User: The target is a putative transcriptional regulator from Pseudomonas: MSNIRQIEAASASQFDPANTIIRFPEVEAITGLARATVYKRLKDDPTFPRPVSLSNSKSRGSPVGFVLAEVQGWVRQRIALRKVA

The starting design is a 93-residue minibinder: DPGLTDEQRFARVMRRMEAVDHVMVYAMRQPNPNEELIRDLIEATARHDASMAEAGLAGGNPSKMPEAPPEQRRQVLRDGEAAVRVVDRLAAQ

Co-folded model of the target and the binder:
């Protein structure tokens, strides 16, 4: 049996997270946050990863992404803050 | 809009909303961000995502519009077009 989610996760783990760029859908999947909540974190939470520009253009439509290691680090920080339920 | 089907209206909304991530990041990075419009876009995006999910349209595929109940289709279009108006105002800053 092939588990598409496990296969995709294994493929992602083959990249150096410090040099891997992901987009908002991947941020949502990794953090478990809805898109609007990601926007709220970007607005209100200075510890949330800052996006990086993917072009030299300063136009409003310039693509952005996130460094995978930074998103993973933020998740680890949330886990470390967890209180036992 | 006269002459557009629900599928065409949804497709137009979804094409415009492709820019939301870029517009939002750009707006947040300005030296004096328009906090009110940023908040408005966050709320409009959340509302549109919720109505799409309820209607079975969370994937953003216009060809699935006819499968949604008529009232849910209308709500998705209302929320999406409202979100587009906020995107347009924020992008014009």
């Amino acid at each position: 049996m092939s588990n598409i989610r496990q296969i995709e996760a294994a493929s992602a783990s083959q990249f150096d997270p410090a040099n891997t760029i992901i987009r908002f859908p991947e941020v949502e999947a990794i953090t478990g946050l809805a898109r609007a909540t990601v926007y709220k974190r970007l607005k209100d939470d200075p510890t949330f990863p800052r996006p990086v520009s993917l072009s030299n253009s300063k136009s409003r439509g310039s693509p952005v992404g996130f460094v995978l290691a930074e998103v993973q680090g933020w998740v680890r920080q949330r886990i470390a803050l967890r209180k036992v339920a | 809009d006269p002459g557009l089907t629900d599928e065409q209206r949804f497709a137009r909304v979804m094409r415009r909303m492709e820019a939301v991530d870029h517009v939002m990041v750009y707006a947040m990075r300005q030296p004096n961000p328009n906090e009110e419009l940023i908040r408005d876009l966050i709320e409009a995006t959340a509302r549109h995502d919720a109505s799409m999910a309820e209607a079975g349209l969370a994937g953003g595929n216009p060809s699935k519009m006819p499968e949604a109940p008529p009232e849910q289709r209308r709500q998705v279009l209302r929320d999406g077009e409202a979100a587009v108006r906020v995107v347009d105002r924020l992008a014009a800053q």

How does it sit on the target?

Expert: Its first helix lies across target Phe24, Tyr39 and the loop from Arg60 to Val64. Its second helix meets target Arg35, Tyr39 and Lys43, and its tail hydrogen bonds to target Arg60. All structures and outcomes here come from computational prediction, not measurement.

User: What does Met24Arg do to the binder?

Expert: Predicted affinity is about unchanged. Methionine rests against target Tyr39, whereas arginine touches target Arg23 and forms a salt bridge with Glu26 in a different binding pose. The start remains the parent sequence, the best so far, on which each round builds.

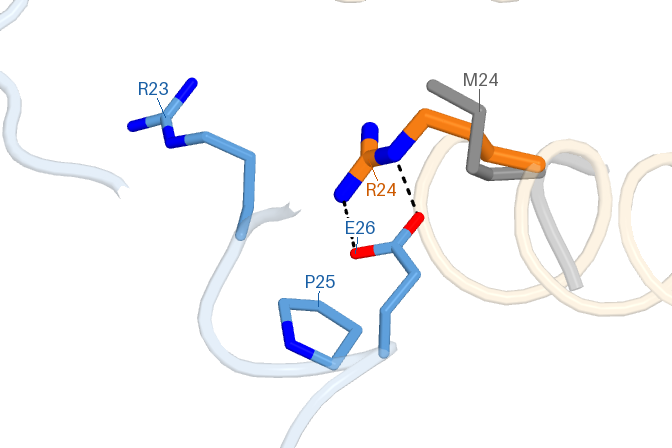
Met24Arg near target Arg23, Pro25 and Glu26, with the old binder overlaid on the new pose (old side chain gray, new orange, target blue). Only one of the repeated predictions is pictured each time, with dashes for its possible hydrogen bonds; a bond that most other predictions lack is treated as absent in the text.

User: And Thr45Asp, in the second helix?

Expert: It is predicted to bind far worse. Threonine sits against target Arg35 and Tyr39, and with aspartate the binder cannot be placed reliably. Burying a charge there may cost more than the nearby arginine repays.

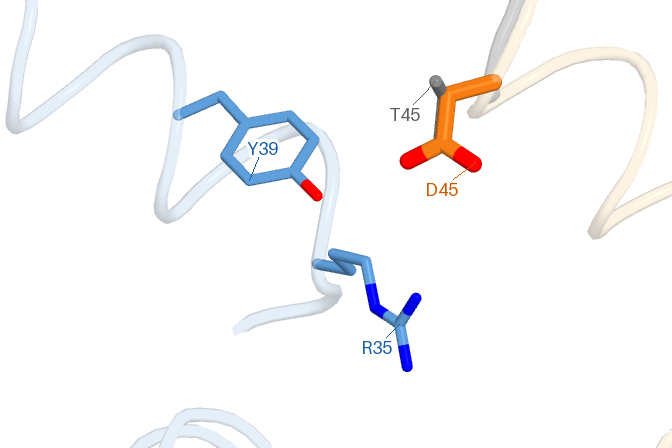
Thr45Asp overlaid on the earlier pose, beside target Arg35 and Tyr39.

User: What about Asp21Ala?

Expert: Predicted affinity falls. This first-helix aspartate touches target Phe24 and hydrogen bonds to Tyr39. Alanine cannot make that bond, which may be why its pose is uncertain.

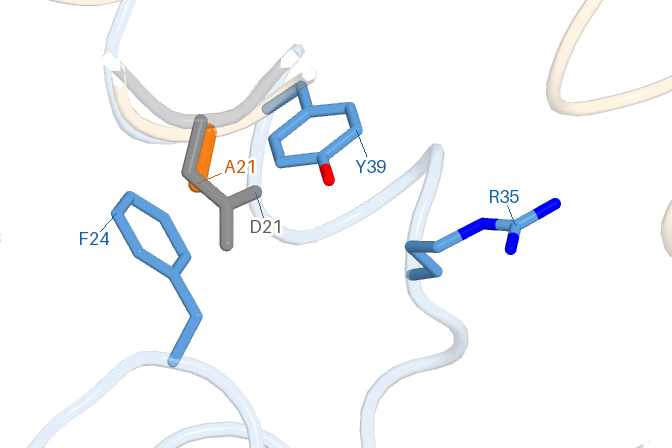
Asp21Ala with target Phe24, Arg35 and Tyr39.

User: Suppose Asp21Thr comes with Val23Gln?

Expert: The pair is expected to make little difference, so the parent sequence stays. Threonine keeps the contact with target Phe24 but loses the bond to Tyr39, while glutamine leans more fully on target Arg60. New hydrogen bonds elsewhere, including binder Arg29 to target Ser53, may compensate.

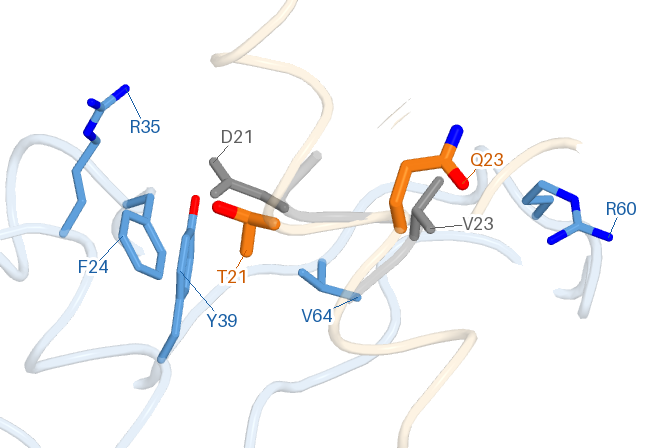
Asp21Thr and Val23Gln among target Phe24, Tyr39 and Arg60.

User: How does Asp49Trp fare?

Expert: It is a far poorer predicted binder. The second-helix aspartate only grazes target Arg35, yet the variant has no dependable pose. Added bulk or lost charge could be responsible.

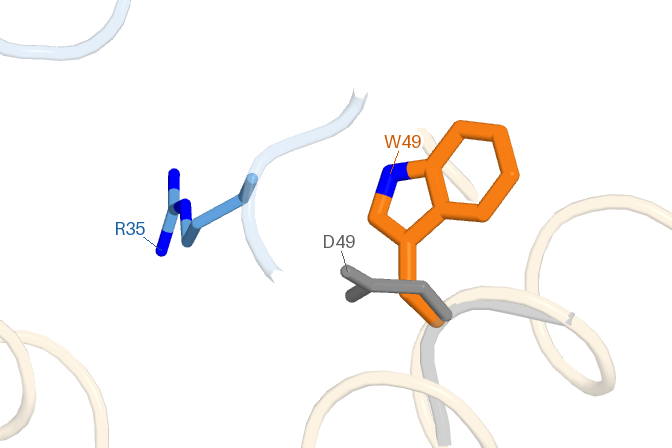
Asp49Trp overlaid on the earlier pose, near target Arg35.

User: What of Ala46Trp with Gln93Trp?

Expert: Together they are expected to hurt. Binder Ala46 brushes target Ala36, and the terminal Gln93 bonds through its backbone to target Arg60. The variant's placement is uncertain, and neither tryptophan can be blamed alone.

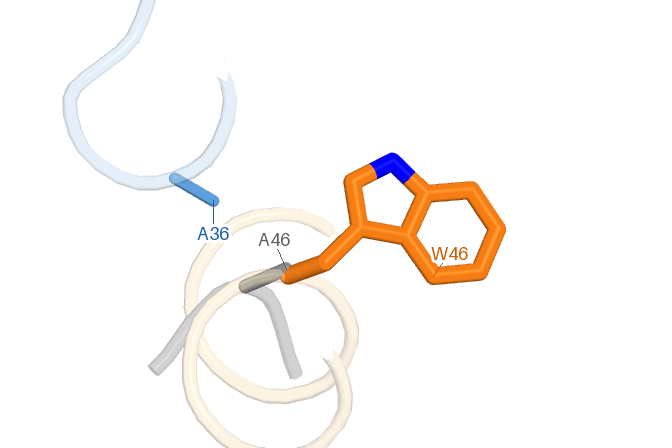
Ala46Trp beside target Ala36.

User: And Glu35Phe with Ile42Val?

Expert: Predicted affinity falls sharply. In the second helix, Glu35 forms a salt bridge with target Lys43 and Ile42 presses on target Tyr39. No reliable pose emerges, perhaps because of the missing charge, the shorter hydrophobic side chain, or both.

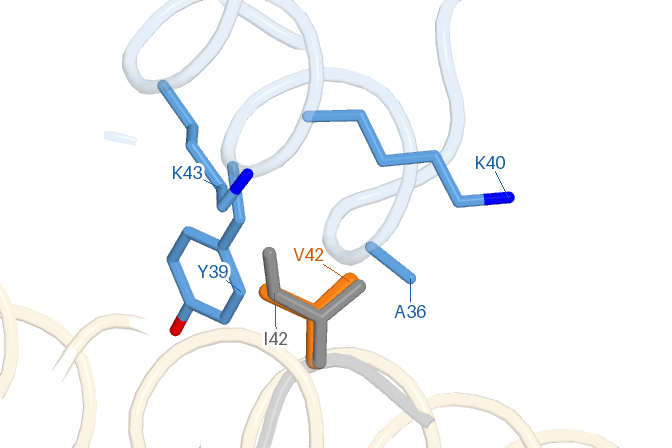
Ile42Val overlaid on the earlier pose, with target Ala36, Tyr39, Lys40 and Lys43.

User: What happens with Glu18Asp and Glu35Asp?

Expert: This variant is predicted to bind better and becomes the parent sequence. Binder position 18 has no consistent target contact before or after, while Asp35 touches target Lys43 without the former salt bridge. Both mutations shorten a side chain and keep its charge, but the contacts do not explain the gain.

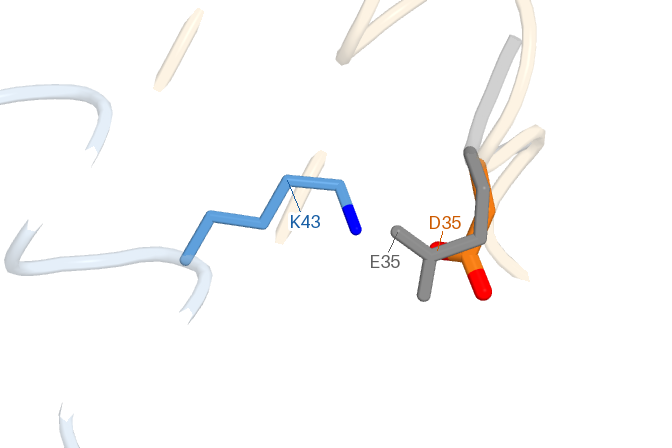
Glu35Asp beside target Lys43.

User: How about Met28Trp?

Expert: It is expected to hurt badly. This first-helix methionine fits among target Tyr39, Leu42 and Lys43. A large, rigid ring probably cannot follow the same contour, and the pose becomes uncertain.

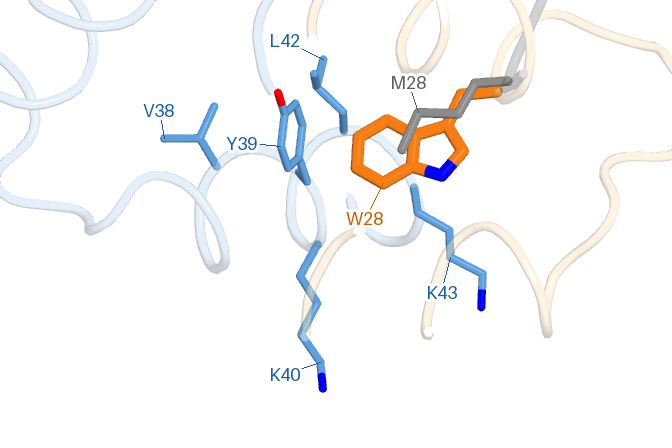
Met28Trp among target Tyr39, Leu42 and Lys43.

User: What does Tyr26Glu do?

Expert: It gives a poorer predicted binder. Tyrosine lies against target Ser59 and Arg60, whereas glutamate makes no lasting contact, and binder Asp49 loses its salt bridge to target Arg35. The ring's broad surface seems more useful here than a negative charge.

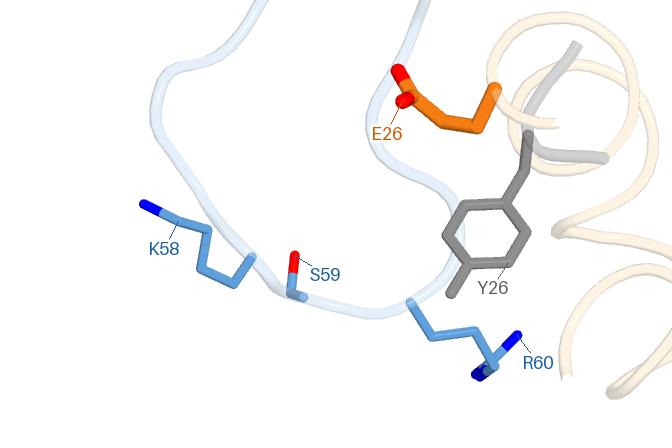
Tyr26Glu near target Lys58, Ser59 and Arg60.

User: And Ala82Glu, in the fourth helix?

Expert: Predicted affinity holds about level, and the mutation is not kept. Neither residue engages the target consistently, although binder His22 gains a contact with target Pro63.

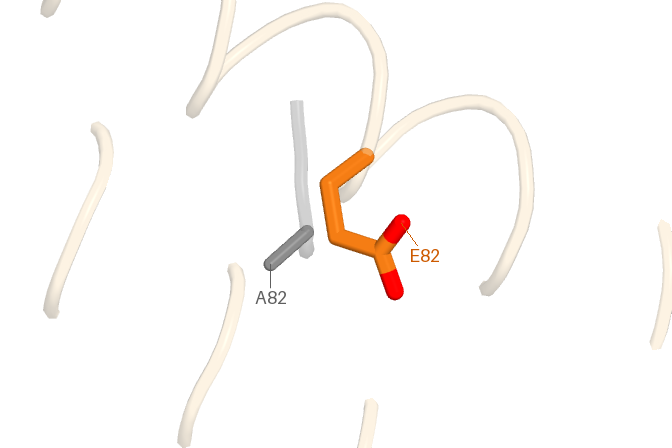
Ala82Glu, with no target residue close enough to draw.

User: What comes of Asp35Tyr?

Expert: The design is predicted to bind much worse. Aspartate touches target Lys43, while tyrosine leaves no trustworthy pose. Like the earlier round containing Glu35Phe, this suggests that an acid suits the position better than an aromatic ring.

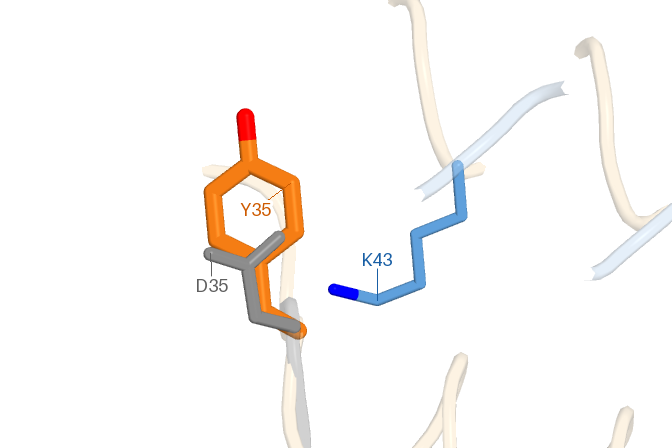
Asp35Tyr overlaid on the earlier pose, near target Lys43.

User: What about His22Asp?

Expert: Predicted affinity rises greatly, making this the parent sequence. Histidine only skims target Gly61. Aspartate settles against target Gly61, Ser62 and Pro63, hydrogen bonds to the Val64 backbone and forms a salt bridge with Arg23. A short acid apparently matches both the loop's shape and the nearby charge. Binder Asp21 also gains a salt bridge to target Arg35.

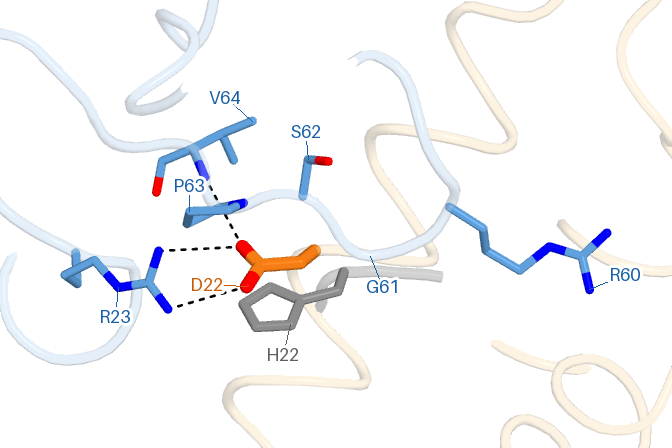
His22Asp with target Arg23 and the loop from Arg60 to Val64.

User: And Asp22Trp at that same position?

Expert: It is predicted to bind worse. Tryptophan still touches the target loop, but its side chain replaces neither the salt bridge nor the bond to the backbone. Binder Asp21 switches from target Arg35 to Arg23 and loses its bond to Tyr39, so the disturbance seems to spread.

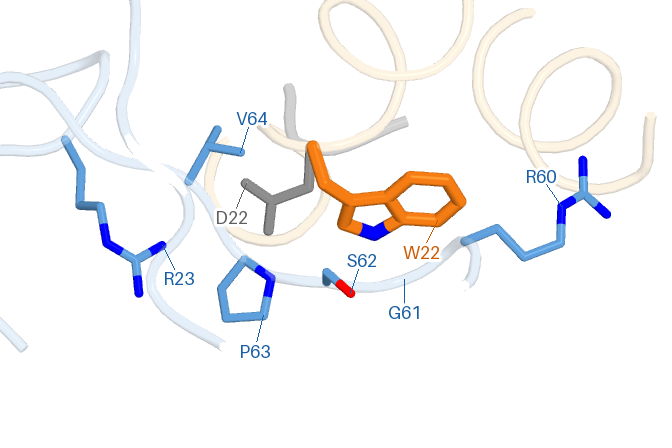
Asp22Trp beside target Arg23 and residues Arg60 to Val64.

User: How do Asp21Leu and Met24Trp fare together?

Expert: They make a much poorer predicted binder. Leucine contacts target Phe24, Val64 and Phe66 but gives up the salt bridge to Arg35 and the hydrogen bond to Tyr39. Tryptophan keeps target Tyr39 and adds Lys43. The new packing may not repay the lost polar bonds, though the mutations' effects cannot be separated.

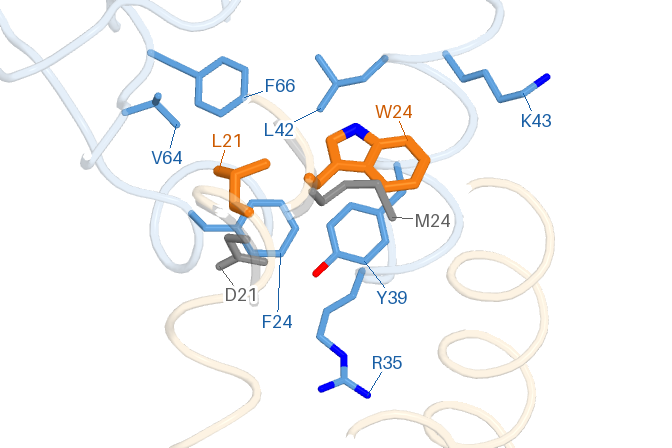
Asp21Leu and Met24Trp among target Phe24, Arg35, Tyr39, Lys43, Val64 and Phe66.

User: What does Val20Gly do?

Expert: It is expected to help, and it joins the parent sequence. Both residues only graze target Tyr39. Elsewhere, binder Asp18 gains a salt bridge to target Arg35 and binder Leu41 meets target Tyr39, although binder Asp21 nears the like-charged target Glu28. Removing the side chain may let the helices settle differently.

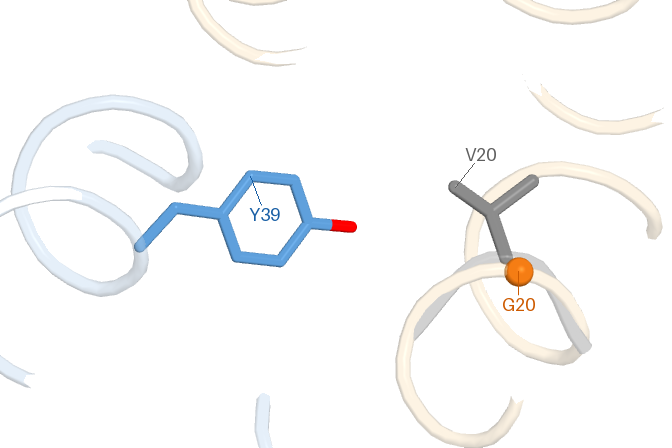
Val20Gly beside target Tyr39.

User: And Gly20Glu?

Expert: Predicted affinity falls, so glycine stays. Glycine's faint contact with target Tyr39 gives way to no stable contact at all, which does little to explain the loss.

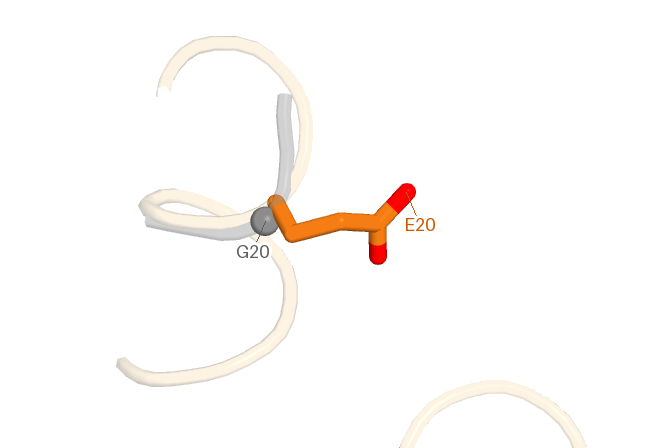
Gly20Glu, with no target residue near enough to show.

User: Which design comes out best, and what does this target want?

Expert: The best carries Glu18Asp, Val20Gly, His22Asp and Glu35Asp. It has a confidently modelled interface and is predicted to bind far better than the start.

Its sequence is: DPGLTDEQRFARVMRRMDAGDDVMVYAMRQPNPNDELIRDLIEATARHDASMAEAGLAGGNPSKMPEAPPEQRRQVLRDGEAAVRVVDRLAAQ

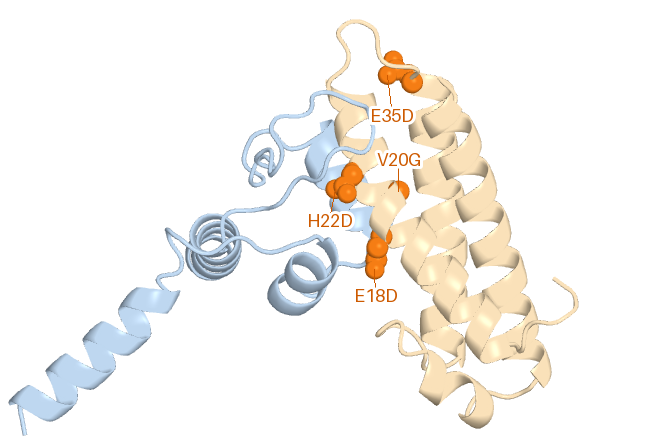
The final complex, with the target pale blue, the binder pale orange and side chains that differ from the start as orange spheres.

The predictions favor short acids on the binder's first helix, facing the target's arginines. The clearest case is Asp22, which engages target Arg23 and the Val64 backbone, while binder Asp18 and Asp21 pair with target Arg35. They also favor aspartate at binder positions 35 and 49, and glycine over valine or glutamate at 20.

Around target Tyr39, the modelled interface relies on uncharged, moderately sized side chains: binder Met24, Met28, Leu41, Ile42 and Thr45. Binder Val25 adds hydrophobic contact with target Phe24, and binder Tyr26 lays its ring against target Arg60.

The predictions argue against large aromatics at binder positions 22, 28, 35 and 49, against acids at 26 and 45, and against a nonpolar residue at 21. A nearby target arginine is not reason enough to add an acid where an existing side chain already packs well.